Editing a minibinder against 5-hydroxyisourate hydrolase

The binder covers an exposed strand near the C-terminus of the target, 5-hydroxyisourate hydrolase from Dikarya, together with a neighbouring loop rich in phenylalanine. In the starting design, the first strand of this 84-residue minibinder pairs with the target strand through backbone hydrogen bonds, while its first helix lies over the adjoining side chains. Every structure and every judgement about binding here is a computational prediction, not a measurement.

Target sequence: MSQPSSASQRLETITAHMATTPAEKPPVTCHVLDTTIGRPASDIKCTLLQFPEGKLGIEATADELATGTTNQDGRVTSWSGEKLKLQDGAVYKIRFEVEEYFKRSGQETFFPFVEITFRVRSTQEHYHVPLLLAGWSYSTYRGS

Starting binder: GRPPTLIELALARLEALKRIAPRAVAHELSIDEEGRVESATVTFYFRPSEADLERIRREAAERFGVEIEIEYRDAEEERRRRQQ

Predicted complex (target, then binder):
């Protein structure tokens, strides 16, 4: 009664076409590790901001581009709104809303928030921004 | 043992930088594929003494071979500007 092989071939073809348009990772991800306890820091609201071209320095104001929240692994792997498109040579920052995180874990912090600024040299590359976080200090690093 | 990973080297370099500038609130590094420091930046909310600044620059040059970048931030000044 049935001819499943043709239906299976069509499904595989459709799946292959959908797979050739896979869900893309965003061009920016970040990762927060609480170095005091050696664990990922979850539920931290993060805002990605972009500086207008040619406006850097102490008084420059960056514009909000998207928001995200760290997951159970301490990572932001998706951002609010439309699919992110970055610009070659543009400068961005991520604001990490760390104060609430420390409050709910019973810790004190010196920071109302933490910001990490970075330049995108090529939109063909993926940018990962690690934050090693403690109550009174933070660190980040970038590989070449 | 096994050779350290690049992440392990980065963390060791960050620890060294923290010992050089323990009162900085931010420590940032760029490293190459071999784990060597290409640039280092530290940020202070409270300005160190000139003697401490001279020591920090000397030790960063000795340990990493870089001219360390030193930044200052005033969180209250930044908040006031954002509220305008």
């Amino acid at each position: 009664m049935s001819q499943p092989s043709s239906a299976s071939q069509r499904l595989e073809t459709i799946t292959a076409h959908m797979a050739t348009t896979p869900a893309e990772k965003p061009p920016v991800t970040c990762h927060v590790l609480d170095t005091t306890i050696g664990r990922p820091a979850s539920d931290i609201k993060c805002t990605l901001l972009q500086f207008p071209e040619g406006k850097l320095g102490i008084e420059a104001t960056a514009d909000e581009l998207a928001t995200g929240t760290t997951n159970q692994d301490g990572r932001v792997t998706s951002w609010s709104g439309e699919k992110l498109k970055l610009q070659d040579g543009a400068v961005y920052k991520i604001r990490f809303e760390v104060e609430e995180y420390f409050k709910r874990s019973g810790q004190e912090t010196f920071f109302p928030f933490v910001e990490i600024t970075f330049r995108v040299r090529s939109t063909q590359e993926h940018y990962h921004v690690p934050l090693l976080l403690a109550g009174w200090s933070y660190s980040t690093y970038r590989g070449s | 043992g096994r050779p350290p990973t690049l992440i392990e080297l980065a963390l060791a370099r960050l620890e060294a930088l923290k010992r050089i500038a323990p009162r900085a609130v931010a420590h940032e590094l760029s490293i190459d594929e071999e784990g060597r420091v290409e640039s280092a930046t530290v940020t202070f909310y409270f300005r160190p003494s000139e003697a401490d600044l001279e020591r920090i620059r000397r030790e960063a040059a000795e340990r990493f071979g870089v001219e360390i970048e030193i930044e200052y931030r005033d969180a209250e000044e930044e908040r006031r500007r954002r509220q305008q």

Each step edits the best design so far, called the parent, and is compared with it. Edits carry forward only when the variant ranks better.

1. With methionine in place of Val25, the binder is predicted to bind better. Position 25, on the binder's first strand, keeps its backbone hydrogen bonding to target Tyr138, and the new side chain also reaches target Phe111. Methionine is longer and more flexible than valine, which probably lets it settle against the aromatic loop. This variant becomes the parent.

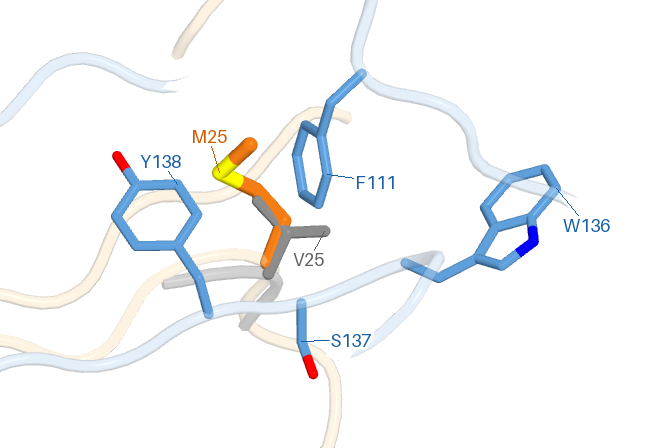
Methionine in place of Val25 near target Phe111, Trp136, Ser137 and Tyr138, with the old binder overlaid on the new pose (old side chain gray, new one orange, target residues blue). Dashes in these pictures mark polar contacts in a single prediction; some don't hold up in repeat predictions, and the text doesn't count them.

2. Glutamate in place of Ile7, isoleucine in place of Leu11 and asparagine in place of His27 are together expected to enhance affinity. On the first helix, position 7 still touches target Met18, while position 11 leaves target Leu11 and Thr15 and just grazes target Leu132. On the strand, Asn27 retains the backbone pairing with target Tyr138 and Thr140, and now sits against target Ser139 and hydrogen-bonds to it. That bond is an attractive explanation, though this step cannot separate the edits. All three carry forward.

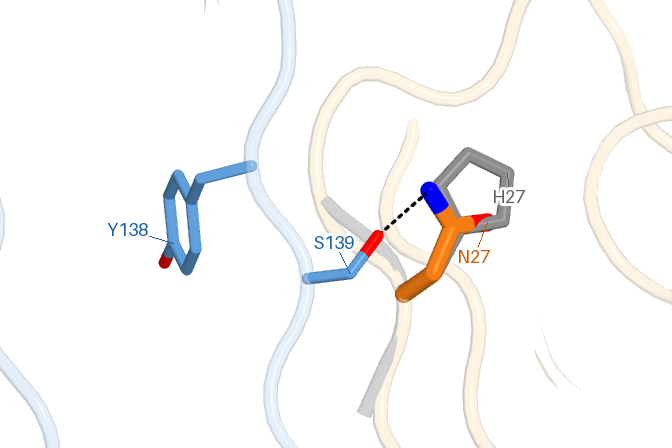
Asparagine in place of His27, beside target Tyr138 and Ser139.

3. Valine in place of Met25, valine in place of Ala26 and threonine in place of Ser30 give a lower predicted affinity. The pose shifts, and position 25 trades target Phe110 for Phe111. Position 26 stays on target Tyr138, and Thr30 leans on target Arg142, which serine only brushed. Losing methionine is a plausible cause, given step 1, but the other edits may contribute. The parent stays.

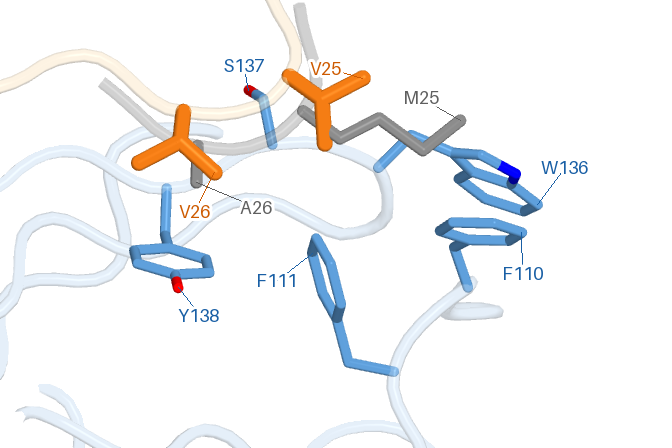
Valine in place of both Met25 and Ala26, with target Phe110, Phe111, Trp136, Ser137 and Tyr138.

4. Glutamate in place of Leu14, alanine in place of Ile31 and valine in place of Glu38 are predicted to impair binding severely. In the parent, Leu14 rests on target Ser139 and Tyr141, the backbone of Ile31 pairs with target Arg142 and Ser144, and Glu38 hydrogen-bonds to Ser144. The variant cannot be placed reliably, so there are no new contacts to read. Burying a charge at 14 or loosening the end of the strand pairing could each be costly. None of these edits is kept.

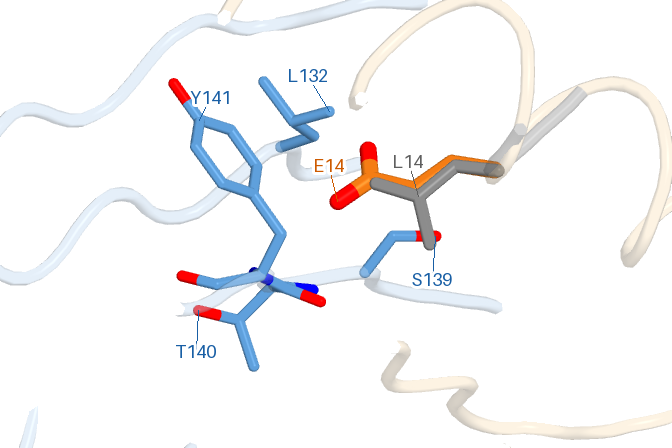
Glutamate in place of Leu14, with the variant overlaid on the earlier pose near target Leu132, Ser139, Thr140 and Tyr141.

5. Asparagine in place of Leu14 ranks better. Where leucine lay on target Ser139 and Tyr141, asparagine hydrogen-bonds to Ser139 and touches target Leu132. Along the same helix, binder Leu6 gains contact with target Tyr141 and Gly143, and binder Ile11 with target Leu33. A neutral amide seems to suit the serine hydroxyl while letting the helix seat more fully. This is the new parent.

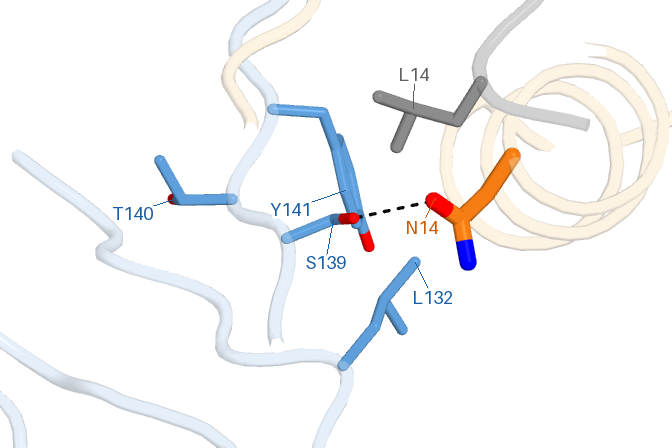
Asparagine in place of Leu14, among target Leu132, Ser139, Thr140 and Tyr141.

6. Isoleucine in place of Ala75 leaves predicted affinity about the same. Alanine, on the binder's third helix, has no steady partner on the target, whereas isoleucine reaches target Phe110. Extra hydrophobic contact from this side apparently adds little, and Ala75 stays.

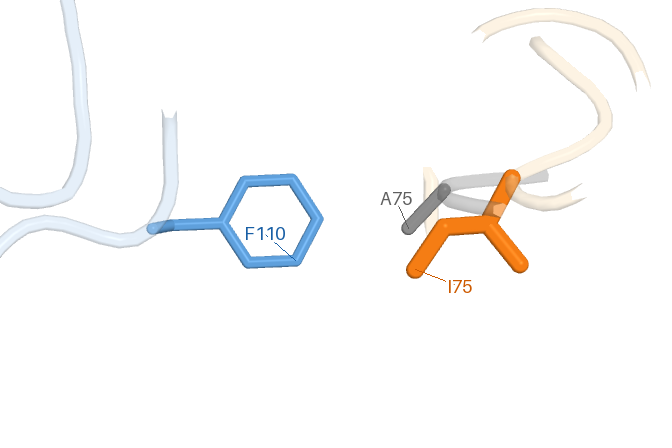
Isoleucine in place of Ala75, next to target Phe110.

7. With histidine in place of Ser30, the design ranks about level with the parent. Serine lightly touches target Arg142 and Ser144, while the larger ring lies against Arg142. Binder Phe46 also picks up target Phe110. Neither contact brings a predicted advantage, so the edit is dropped.

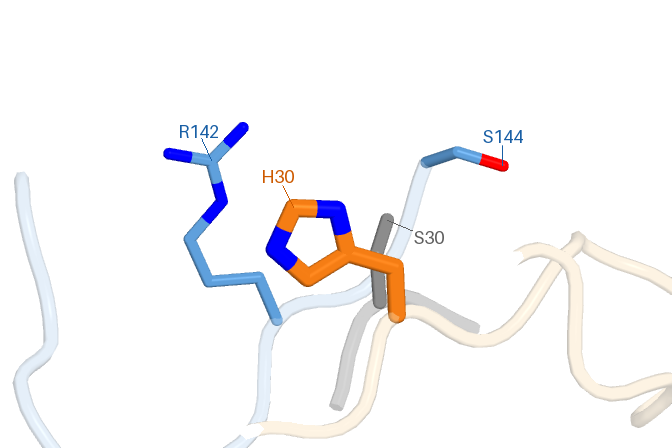
Histidine in place of Ser30, near target Arg142 and Ser144.

8. Arginine in place of Lys18 is expected to reduce affinity sharply. Lysine, on the first helix, hydrogen-bonds to target Ser137, and arginine bonds to target Thr35 instead. The charge is unchanged, so the bulkier guanidinium group may fit poorly, but the change of partner alone does not explain so large an effect. Lys18 is retained.

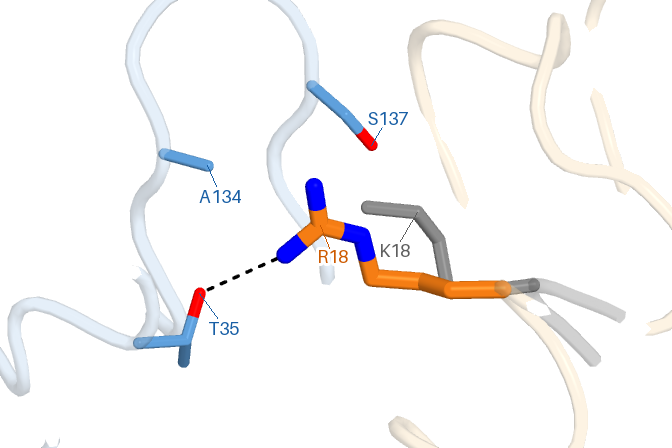
Arginine in place of Lys18, with target Thr35, Ala134 and Ser137.

9. Glycine in place of Arg82 makes little difference to predicted binding. Arginine, near the end of the third helix, lies on target Phe113, while glycine only skims Pro112 and Phe113. Binder Phe46 again meets target Phe110. The arginine contact looks dispensable, but the parent is unchanged.

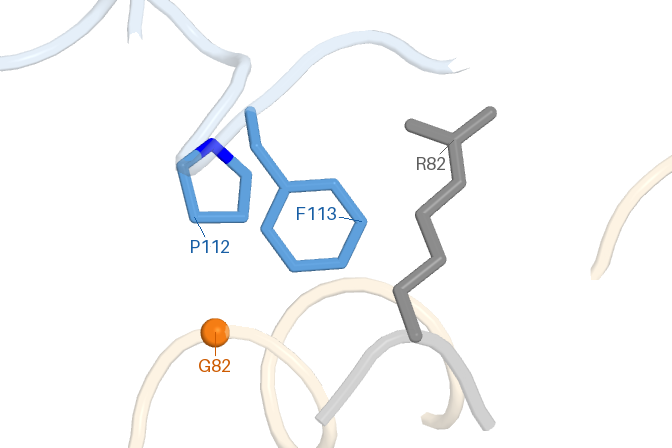
Glycine in place of Arg82 near target Pro112 and Phe113, with the old binder overlaid on the new pose.

10. With histidine in place of Asn27, the binder is predicted to bind far worse. The backbone still pairs with target Tyr138 and Thr140, but the hydrogen bond and close fit to target Ser139 disappear. So do the contacts that binder Leu6 and Ile11 gained in step 5, suggesting that the larger ring unseats the helix. This reversal isolates one edit from step 2 and supports keeping Asn27.

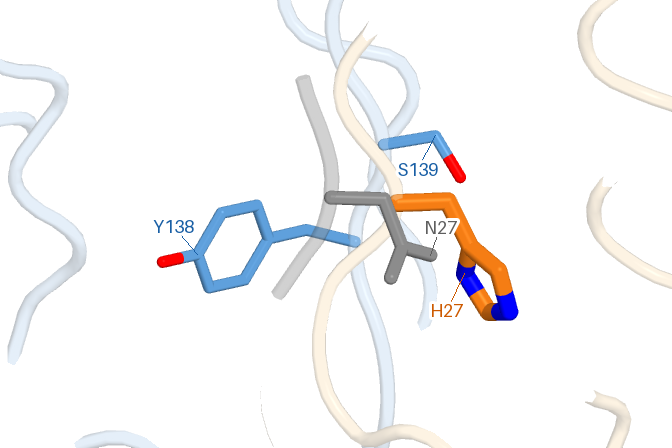
Histidine in place of Asn27 beside target Tyr138 and Ser139, with the old binder overlaid on the new pose.

11. Predicted affinity is much lower with valine in place of Met25, serine in place of Asn27 and glycine in place of Glu28. Position 25 loses target Phe110, Phe111 and Trp136. Ser27 still hydrogen-bonds to target Ser139 but fits less closely, and Gly28 hardly reaches target Thr140. The backbone pairing at 25 and 27 survives, so lost side-chain packing or a floppier strand may be responsible. No single edit can be blamed, and all are discarded.

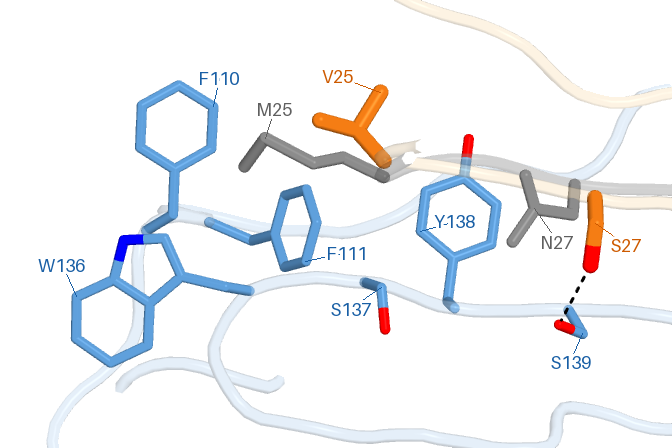
Valine in place of Met25 and serine in place of Asn27, with target Phe110, Phe111, Trp136, Ser137, Tyr138 and Ser139.

12. Aspartate in place of Glu28 ranks about the same. Both acidic side chains rest on target Thr140, so the shorter one appears to be long enough for this strand position. The parent keeps its glutamate.

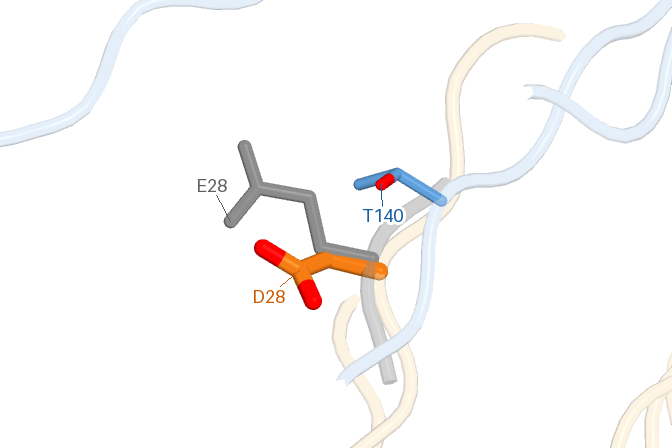
Aspartate in place of Glu28, against target Thr140.

13. Threonine in place of Arg81 is predicted to leave binding essentially unchanged. Arginine, on the third helix, makes only glancing contact with target Glu115, and threonine has no lasting target contact. Binder Phe46 gains target Phe110. The opposite charges apparently contribute little at this edge, and the edit is not adopted.

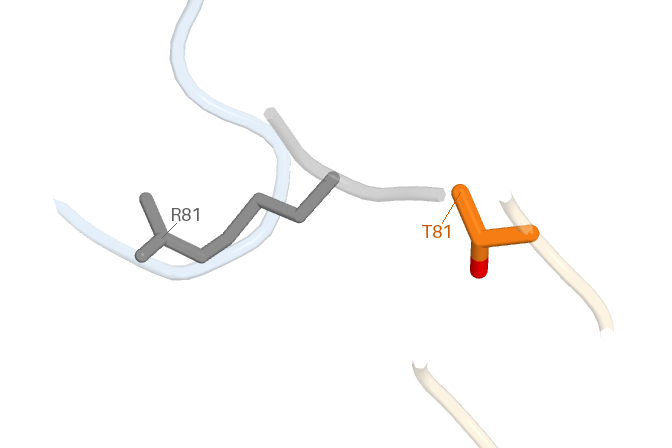
Threonine in place of Arg81, with the old binder overlaid on the new pose and no target residue close enough to draw.

14. With leucine in place of Arg79, predicted affinity hardly moves. Arginine makes no consistent contact, whereas leucine reaches target Pro112, and binder Phe46 once more meets target Phe110. As in step 6, a new hydrophobic contact from the third helix earns no better rank. Arg79 stays.

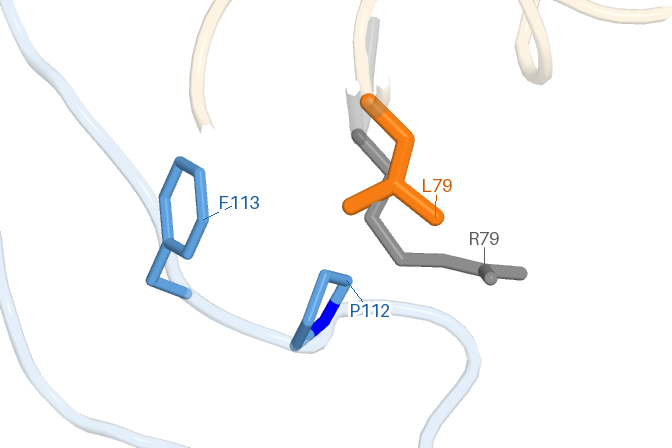
Leucine in place of Arg79, near target Pro112 and Phe113.

15. Leucine in place of Ala40 is predicted to improve binding. Neither residue, on the binder's second strand, has steady contact with the target. Binder Phe46 gains target Phe110, but that also happens in several neutral steps, so the contacts do not explain the gain. Leucine may fill out the binder's own core and steady its fold. The variant becomes the parent.

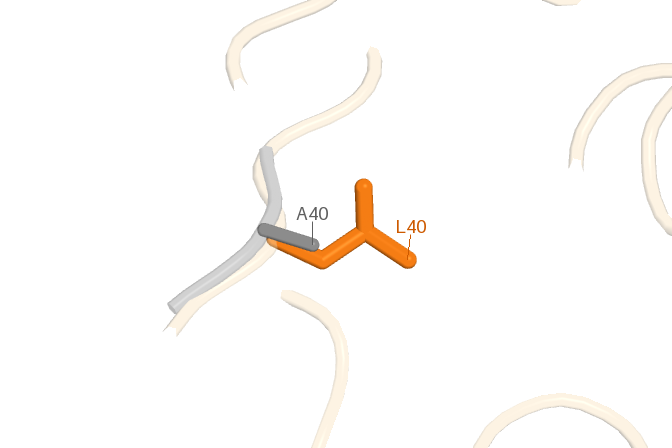
Leucine in place of Ala40, with no target residue close enough to draw.

16. Tryptophan in place of Tyr45 is expected to have little effect on affinity. In this binder loop, tyrosine touches target Phe110 and Phe111, and tryptophan keeps only Phe110. The hydrogen bond from binder Arg73 to target Tyr138 also goes. Either ring seems acceptable here, and the parent retains tyrosine.

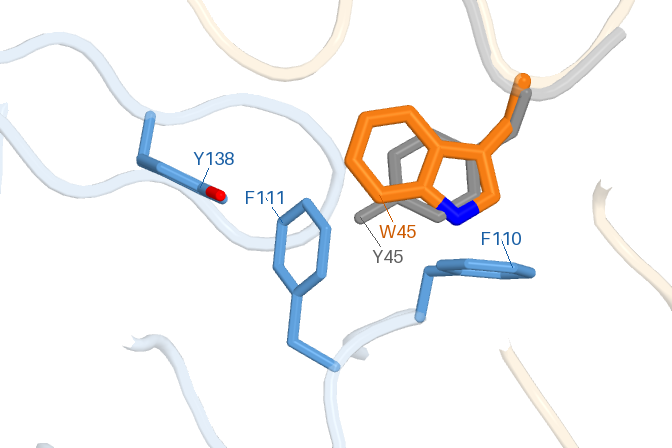
Tryptophan in place of Tyr45, with target Phe110, Phe111 and Tyr138.

17. Leucine in place of Glu38 ranks far worse. Glutamate, on the second strand, hydrogen-bonds to target Ser144, which a leucine side chain cannot do, and the variant has no trustworthy docked position. Valine here was part of the similar result in step 4. Both outcomes fit the idea that this polar contact secures the end of the interface, so Glu38 stays.

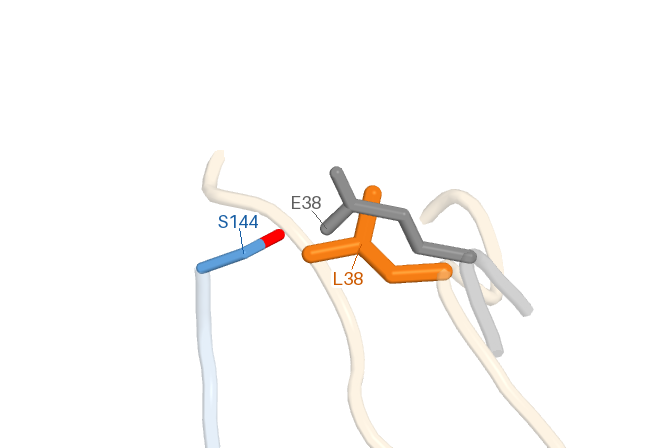
Leucine in place of Glu38 near target Ser144, with the variant overlaid on the earlier pose.

18. Tyrosine in place of Glu28, leucine in place of Phe46 and lysine in place of Arg82 are together predicted to impair binding. Position 28 stays on target Thr140, position 46 loses target Phe110, and Lys82 touches target Pro112, where this parent's arginine has no regular partner. Binder Arg73 loses its bond to target Tyr138, although that was tolerated in step 16. The cost cannot be assigned to one edit, and the parent stands.

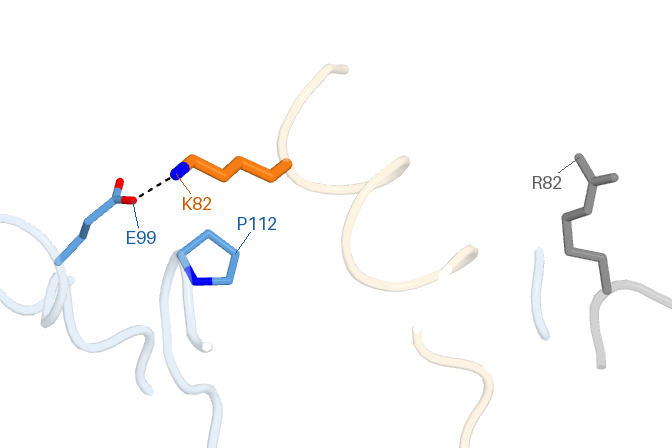
Lysine in place of Arg82 near target Glu99 and Pro112, with the old binder overlaid on the new pose.

The best design is the one from step 15, carrying Glu7, Ile11, Asn14, Met25, Asn27 and Leu40. It ranks far better than the start, and its interface is predicted with confidence.

Final binder: GRPPTLEELAIARNEALKRIAPRAMANELSIDEEGRVESLTVTFYFRPSEADLERIRREAAERFGVEIEIEYRDAEEERRRRQQ

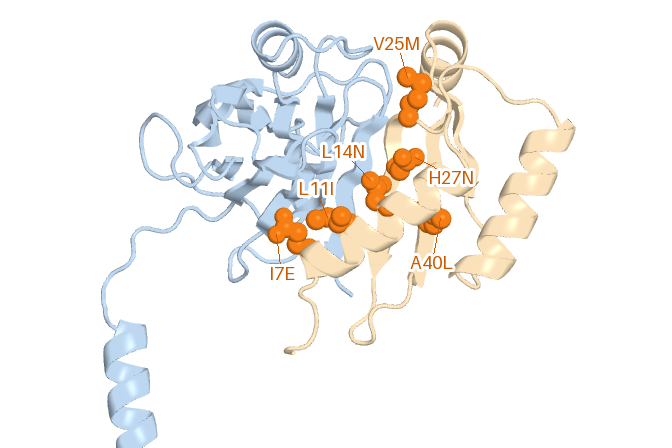
The whole final complex, with the target pale blue, the binder pale orange and side chains that differ from the start as orange spheres.

For this target, the predictions favor a strand whose backbone, at binder positions 25, 27, 29 and 31, pairs with target Tyr138, Thr140, Arg142 and Ser144. At one end, position 25 wants a long, flexible hydrophobic side chain, methionine, against target Phe110, Phe111 and Trp136, with binder Tyr45 and Phe46 alongside. In the middle, target Ser139 is best served by small neutral amides at 14 and 27, while binder Leu6, Ala10 and Ile11 cover target Tyr141, Gly143 and Leu33. At the far end, glutamate at 38 supplies a hydrogen bond to target Ser144.

The models also prefer lysine at 18, which in the final design bonds to target Thr35, and leucine at 40, away from the interface. They argue against arginine at 18, histidine at 27, valine at 25 and a hydrophobic residue at 38. Single edits at 28, 30 and 45, and along the third helix, leave predicted binding about the same, so merely adding contacts there offers little.